The target is a phenylalanine--tRNA ligase beta subunit-related protein from an unclassified Clostridioides, possibly a single domain of it.

Target sequence: MFLAELKNLLLTAGYDFDKIELPLRIDVANGSEHFYGIGGKEQVLTKYDLFLSDNIGILSSILNGPDNRTSITKDTKNIMYFVYGADRISEKQIQDHLNDIKDYISSAFSDLKVSSINIF

Starting minibinder: MSVTLVVFPENEDGDEFPIVVDRDKIASDSKALKFFAAEVSDVSIEEIAERFRNLRLGVGFIKIS

In silico complex, binder last:
């Protein structure tokens, strides 16, 4: 699941955490990075894009969206999600998006348990 | 990356999951958010740069039973 609100620089993406191989890294693309997006299509990152990667590869970028490998499925048990924002991102905005995510996931799953949210 | 900030979000069980973030580089070098936001909003480039200089990262975990 991927949710974005670009006008306010508030971007939300979710990942199947059981598919992630630590460590995670957030970095800036140099234009040569490759990953496989939704549908298995290989994509090349645009220079200066922001991307999240694990020890296997790139999980998403702002301009290209999420990868195929860590996409949330009906079998997903543990979701990690990110909220990217300017310095005006609030706990209320995060909680509101969390409720939207929970409602979306509840249409496909029976029970949810939301862990703490860490802001850095 | 040459300069890093390592942050350690925790789930409800207290497990820590390190994320390596080059916050200074991201704030100074990422033109993608500045460019993209400028194309889809009326926010000035200087305001976007200021907001992005202080990028915040929120991390949460959801368990499905």
């Amino acid at each position: 699941m991927f949710l974005a609100e670009l006008k306010n620089l508030l971007l939300t993406a979710g990942y199947d955490f059981d598919k992630i191989e630590l460590p995670l890294r957030i970095d800036v693309a140099n234009g040569s990075e490759h990953f496989y997006g939704i549908g298995g299509k290989e994509q090349v990152l645009t220079k200066y894009d922001l991307f999240l990667s694990d020890n296997i590869g790139i999980l998403s970028s702002i301009l290209n969206g999420p990868d195929n490998r860590t996409s949330i499925t009906k079998d997903t048990k543990n979701i990690m999600y990110f909220v990217y924002g300017a310095d005006r991102i609030s706990e209320k905005q995060i909680q509101d998006h969390l409720n939207d995510i929970k409602d979306y996931i509840s249409s496909a799953f029976s029970d949810l348990k939301v862990s703490s949210i860490n802001i850095f | 990356m040459s300069v890093t900030l390592v942050v350690f979000p925790e789930n409800e069980d207290g497990d820590e999951f390190p994320i390596v973030v080059d916050r200074d580089k991201i704030a100074s070098d990422s033109k993608a958010l500045k460019f993209f936001a400028a194309e889809v909003s009326d926010v000035s480039i200087e305001e976007i740069a200021e907001r992005f200089r202080n990028l915040r990262l929120g991390v949460g975990f959801i368990k499905i039973s």

Nothing here was tested at the bench: every structure and every change in binding is a model's prediction.

## Four scattered sites

What does E10S/D29Q/A32W/S41W do to the starting design? The binder's E10 makes backbone hydrogen bonds to target S116 and N118, A32 rests on target D49 and L63, D29 only grazes the target, and S41 has no steady contact.

Predicted binding is essentially unchanged, so the start remains the current lead. S10 keeps the hydrogen bonds, Q29 reaches target Y48, W32 moves to target L11 and I62, and W41 meets target L9 and R88. Small losses elsewhere may cancel these gains.

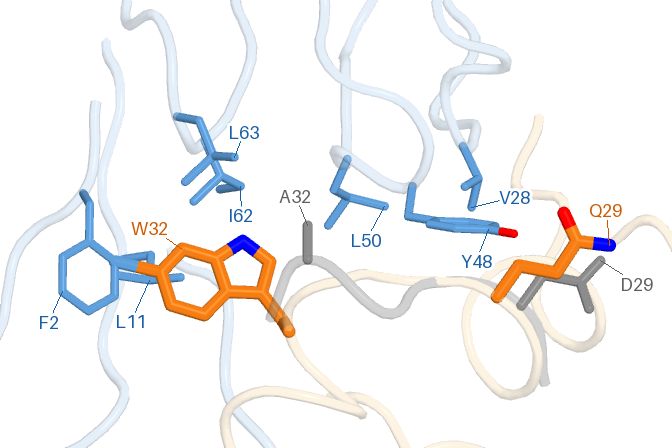
A32W and D29Q near target L11, Y48 and I62, with old side chains in gray, new ones in orange and target residues in blue. These views use one predicted model apiece and draw its polar contacts as dashes; the text follows the consensus of the predictions, so the two can differ.

## Two loop residues

How does N11D/S30V fare? The binder's N11 brushes target S115 and S116, while S30 hydrogen-bonds to the backbone of target Y48.

The mutant scores below the current lead and has no reliable binding pose. Valine lacks serine's hydroxyl, so losing that bond is a plausible cause, though N11D could contribute.

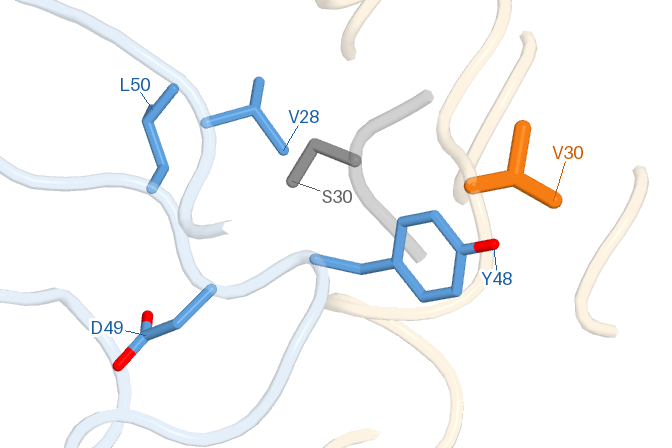
S30V beside target V28, Y48 and D49.

## The third strand and beyond

What happens with M1R/R56F/G60I/F61S? The binder's M1 has no lasting contact. R56, G60 and F61 pair their backbones with target G85, Y81 and S115 respectively, and F61 also lies against target F17 and M80.

Predicted affinity is much lower, and the model cannot place the binder with confidence. Serine probably leaves the phenylalanine's greasy site unfilled, but any of the replacements could share the blame.

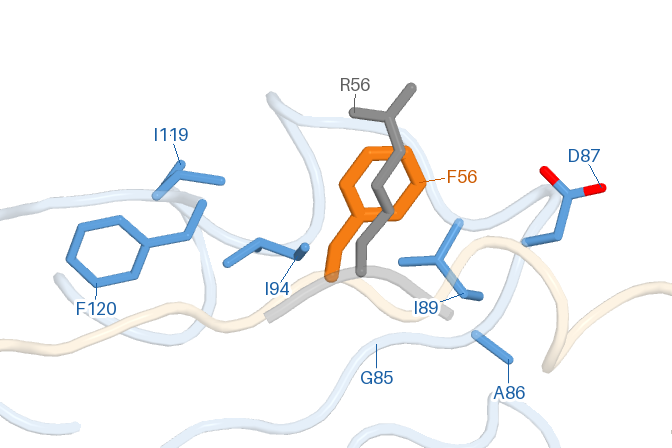
R56F near target G85, D87 and F120.

## An isomer and a charge reversal

Does I19L/K63E change anything? In the binder's second strand, I19 sits against target L24, I26 and F82. In the third, K63 pairs with the backbone of target K113.

The pair is predicted to weaken binding, leaving no dependable pose to explain why. Leucine branches differently and favors strands less than isoleucine, which may matter.

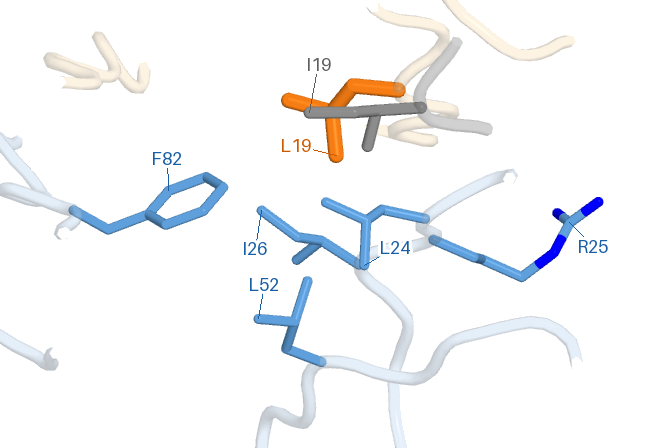
I19L among target L24, I26 and F82.

## Neighbors in the third strand

What about F61Q/I62V? The binder's F61 covers target F17 and M80, while I62, pointing the other way, touches target Y81, I105 and L112.

This mutant is inferior by the score, and its placement is uncertain. Putting polar glutamine on a hydrophobic patch seems more disruptive than trimming a methyl group from isoleucine.

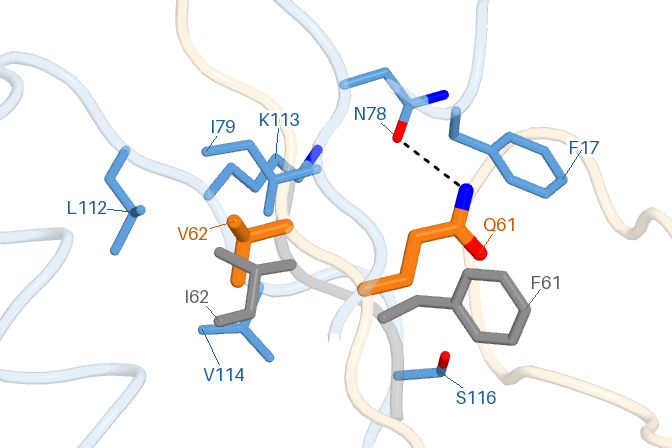
F61Q and I62V near target F17, I79 and L112.

## Two phenylalanines

How does the binder respond to F17M/F61H? Its F17 and F61 both contact the target's own F17.

Predicted binding is reduced, again without a trustworthy pose. Serine, glutamine and histidine at binder position 61 have all appeared in lower-scoring mutants. That suggests a need for a large nonpolar side chain, although none was tested alone.

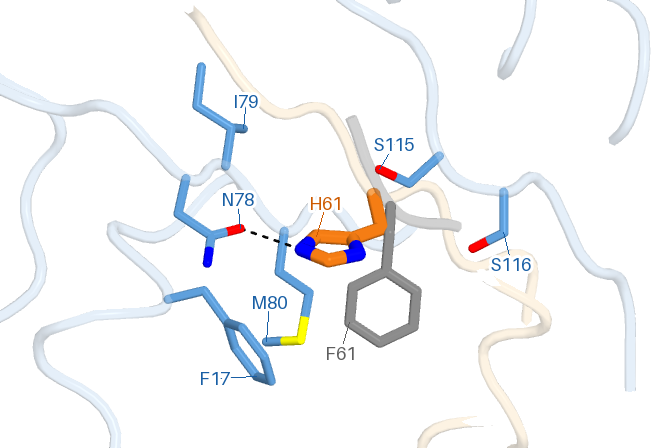
F61H next to target F17, M80 and S115.

## Helix and strand together

What comes of L33Y/F36Y/V59I/I62V? In the binder's second helix, L33 skims target L50 and I62, and F36 touches target L6 and L63. In its third strand, V59 rests on target F82, and I62 on target Y81, I105 and L112.

Predicted affinity is higher, and this mutant becomes the current lead. Y33 settles onto target L50 and I62 and hydrogen-bonds to the backbone of target G85. Y36 both packs against target L11 and Y84 and bonds to their backbones. Tyrosine likely suits these sites because it offers a greasy ring with a polar tip.

I59 adds target F120, while V62 gives up target Y81. The credit cannot be divided, but I62V is tolerated here, which points further toward F61Q as the earlier problem.

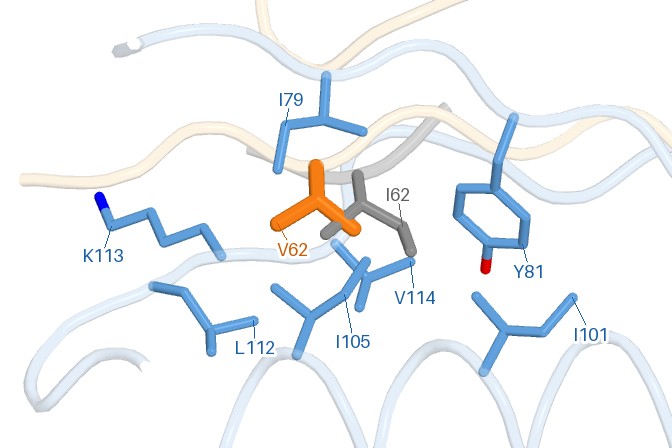
I62V near target Y81, I105 and L112.

## Two positive charges

Where does D29K/L55R take the design? The binder's D29 now leans on target V28, and L55 lightly touches target I26, Y84, G85 and F120.

The mutant scores far below the current lead and binds in a different pose. K29 still meets target V28, but R55 finds no steady partner. Arginine may fit poorly beside this largely nonpolar surface, though lysine's part is unknown.

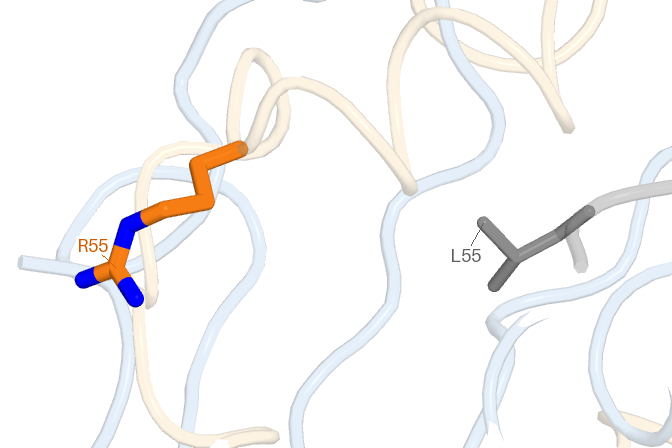
L55R, with the earlier binder overlaid on the new pose and no target residue near enough to draw.

## One site on each pairing strand

What is the effect of V20E/L57F? The binder's V20 pairs with the backbones of target L24 and I26 and touches target R25. L57 sits among target I26, F82 and Y84.

The replacements are predicted to strengthen binding, and both are carried forward. F57 keeps leucine's contacts and also packs against target L50 and F120, probably filling this hydrophobic pocket more completely. E20 retains valine's contacts. Its charge may complement target R25, but no salt bridge is modelled.

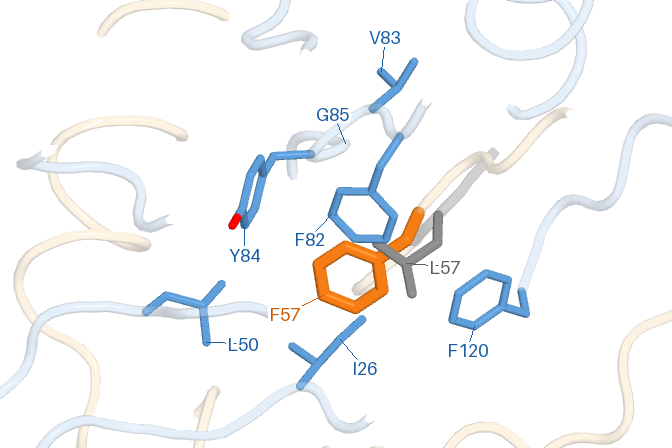
L57F among target I26, L50, F82, Y84 and F120.

## An alanine and a glycine

How does A49E/G60L compare? The binder's A49, in the third helix, has no regular target contact. G60 meets target Y81 through backbone hydrogen bonds alone.

This mutant is superior by the score and takes over as the current lead. L60 keeps the pairing and packs against target Y81, L98, I101, K102 and I117. Since E49 still makes no steady contact, the likely explanation is that leucine fills a mostly hydrophobic space that glycine left empty.

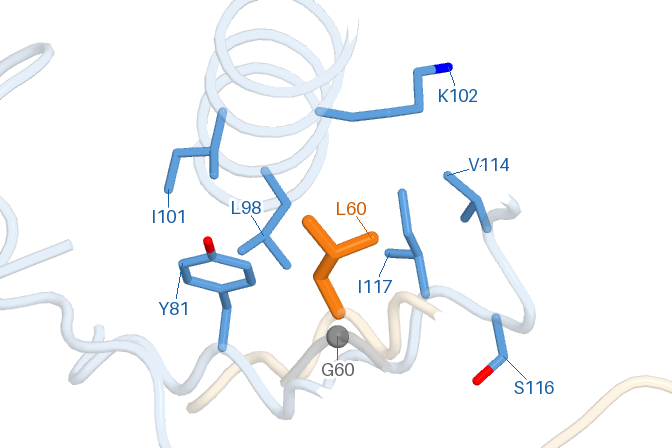
G60L with target Y81, L98, I101, K102 and I117.

## A pair of lysines

What does E20K/R56K bring? The binder's E20 lies against target R25, and R56 now forms a salt bridge with target E91.

Predicted binding is sharply reduced. Both lysines keep the old contacts, including the salt bridge, so these do not explain the drop. K20 may be repelled by target R25. Farther off, binder S30 and A32 lose their hydrogen bonds to target Y48.

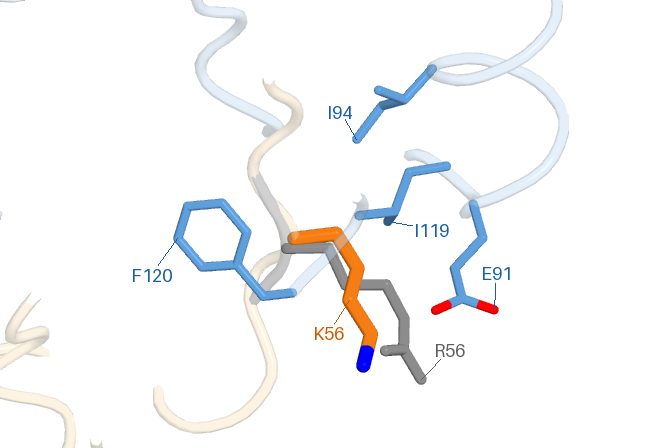
R56K near target E91, I94 and F120.

## Two new hydroxyls

How about A32S/R51Y? The binder's A32 now pairs with the backbone of target Y48 and nestles against target D49 and L63. R51 has a backbone hydrogen bond to target R88.

Predicted affinity is far lower. S32 merely touches target Y48, and binder S30 loses its bond there too. Y51 trades its hydrogen bond for packing on target A86 and D87. Size alone seems an unlikely problem at position 32, where an earlier mutant tolerated tryptophan, but polarity could be.

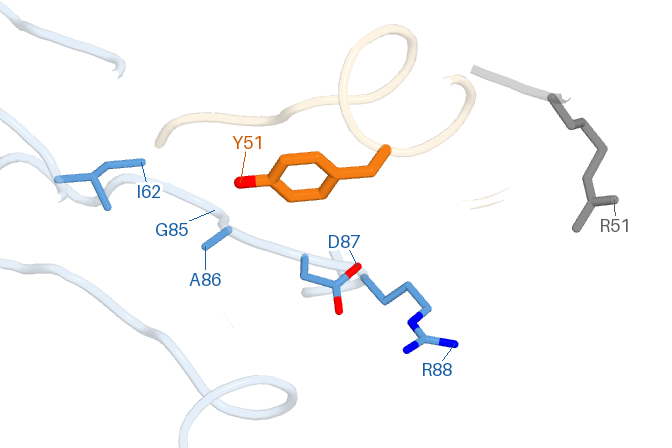
R51Y near target A86, D87 and R88, with the earlier binder overlaid on the new pose.

## Prolines in helix and strand

What follows from A37P/G58P? The binder's A37, in the second helix, touches target A86. G58 pairs with the backbone of target V83.

The mutant is far inferior by the score, with no convincing pose. Proline has no backbone NH to donate and restricts the chain's shape, so it could disrupt both the helix and the strand pairing.

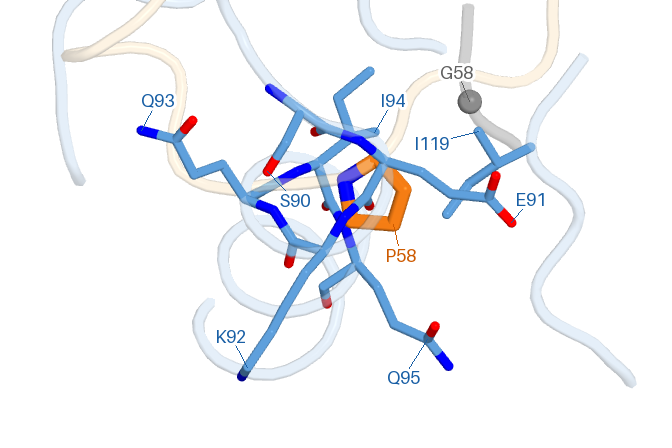
G58P, overlaid on the earlier design's pose, near target E91, I94 and I119.

## Around the loop before the third strand

What does K31P/R53E/L55R/F57M change? The binder's K31 lies on target Y48, R53 makes a backbone hydrogen bond to target D87, L55 grazes target F120, and F57 fills the pocket reaching to target L50.

It scores below the current lead. The first three positions keep their contacts, but M57 no longer reaches target L50. Binder A32, next to the new proline, also loses its bond to target Y48. Either loss could account for the result.

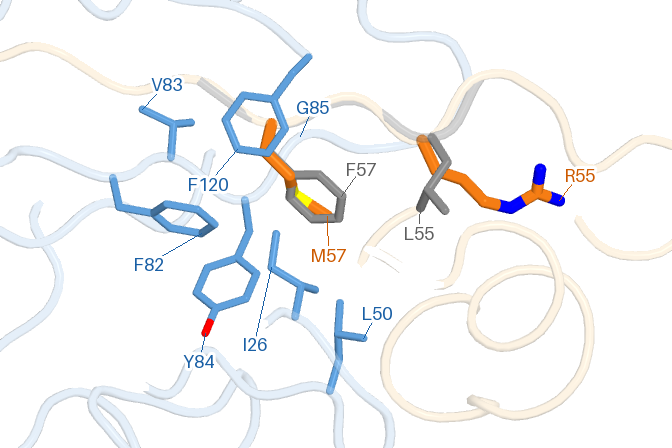
F57M and L55R near target L50, F82, Y84 and F120.

## An aspartate and an isoleucine

How does S30D/L55I perform? The binder's S30 rests on target V28 and bonds to the backbone of target Y48, while L55 has only a glancing contact with target F120.

The pair is predicted to weaken binding greatly. I55 remains peripheral, but D30 makes no stable contact, and binder A32 comes away from target Y48, D49 and L63. Like valine earlier, aspartate has no hydroxyl to donate a hydrogen bond, which makes S30D the likelier cause.

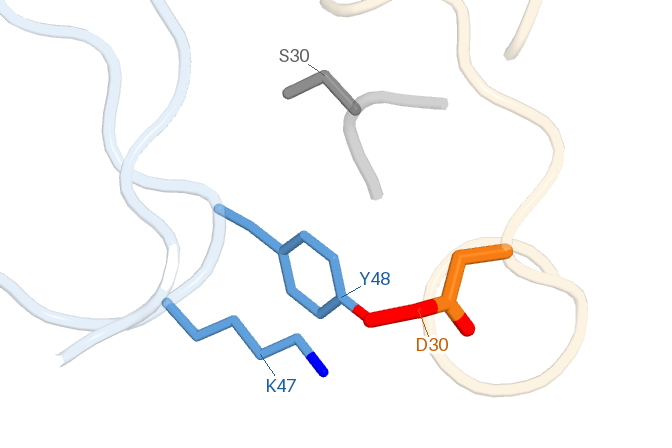
S30D near target K47 and Y48, with the earlier binder overlaid on the new pose.

## Three interface segments

What is the result of E20I/A32P/F57Y/I59V? The binder's E20 touches target R25, A32 pairs with target Y48, F57 occupies its hydrophobic pocket, and I59 covers target M80, F82 and F120.

Predicted affinity is much lower, and no pose is well supported. Proline may disturb the backbone bonding at position 32, and valine would cover less surface at 59, but the effects cannot be separated.

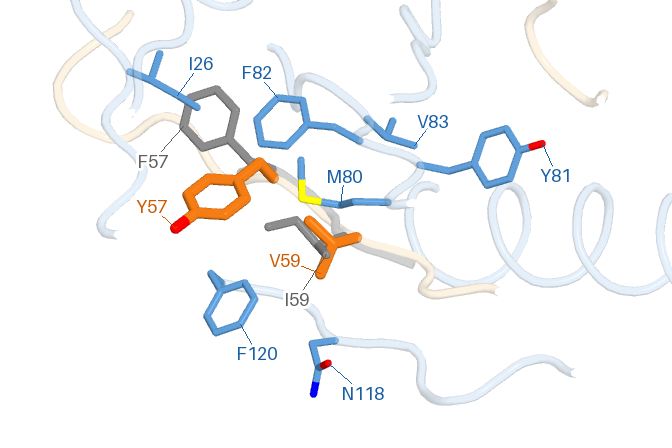
F57Y and I59V near target I26, M80, F82 and F120.

## An arginine and a tryptophan

What does D22R/A37W do? The binder's D22 pairs with the backbone of target I26 and sits near the like charge of target D27. A37 touches target A86.

The mutant scores far below the current lead. R22 does form a salt bridge with target D27, but W37 has no steady contact, and binder S30 and A32 lose their bonds to target Y48. Tryptophan's bulk may displace the helix, outweighing the better charge match.

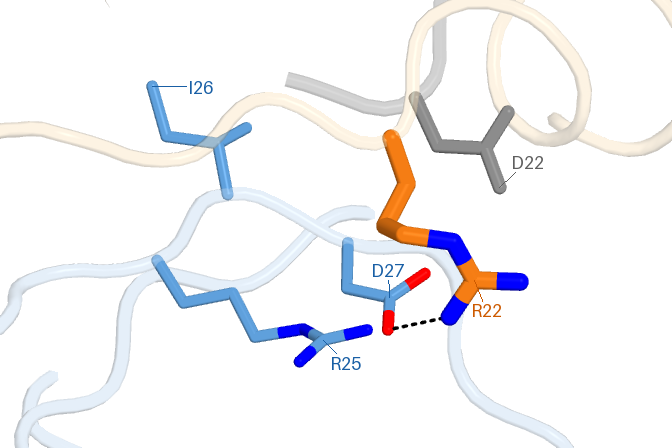
D22R beside target R25, I26 and D27.

## Smaller, more polar side chains

How does I26T/Y33N turn out? The binder's I26 and Y33 both contact target L50. I26 also meets target V28, while Y33 touches target I62 and bonds to target G85.

Predicted binding is greatly reduced. T26 keeps only target L50, and N33 loses steady contact altogether. Both are probably too short and polar to cover this hydrophobic patch.

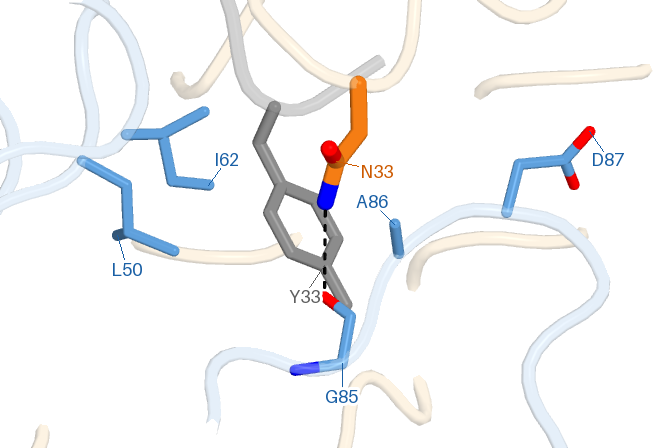
Y33N near target L50, I62 and G85.

## Positions 20 and 57

What does E20I/F57Y do without A32P/I59V? The binder's E20 lies along target R25, and F57 contacts target I26, L50, F82, Y84 and F120.

It is inferior by the score, though less so than with those other replacements. I20 keeps the backbone pairing and adds target P23, but gives up the negative charge. Y57 loses target L50, as methionine did, perhaps because its hydroxyl is unwelcome in the pocket.

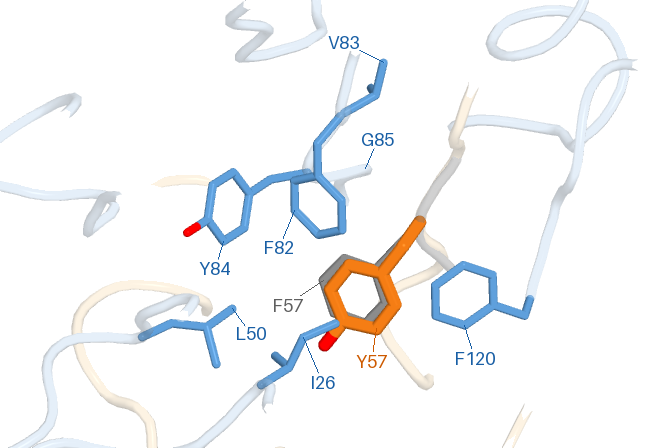
F57Y among target I26, L50, F82 and Y84.

## What the predictions favor

The best design carries V20E/L33Y/F36Y/A49E/L57F/V59I/G60L/I62V. It scores far above the start, and its interface is modelled with confidence.

Final minibinder: MSVTLVVFPENEDGDEFPIEVDRDKIASDSKAYKFYAAEVSDVSIEEIEERFRNLRFGILFVKIS

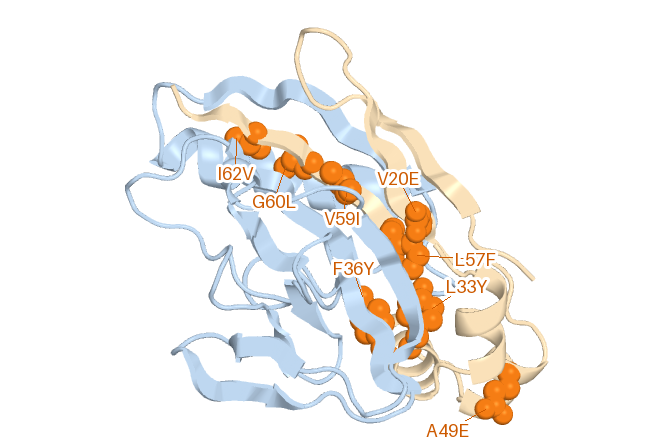
The final complex, with the target in pale blue, the binder in pale orange and side chains that differ from the start as orange spheres.

Because replacements came in groups, single-site preferences are inferences. The predictions favor a binder whose third strand pairs with target strands on both sides and presents hydrophobic side chains: phenylalanine at 57 reaching target L50, isoleucine at 59 over target F82 and F120, leucine at 60 toward target L98 and I101, and phenylalanine at 61 on target F17 and M80. The second strand pairs with target L24 and I26, with isoleucine at 19 and glutamate at 20 beside target R25.

Around the binder's helices, they favor a nonpolar residue at 26 and tyrosines at 33 and 36 that both pack and hydrogen-bond to target backbone. Binder S30 and A32 appear to anchor this region on target Y48, a hold that slips in many low-scoring mutants.

The predictions argue against small or polar replacements on the hydrophobic patches, proline within the second helix or pairing strand, bulk at binder position 37, and gaining a salt bridge at the expense of the hydrogen bonds to target Y48.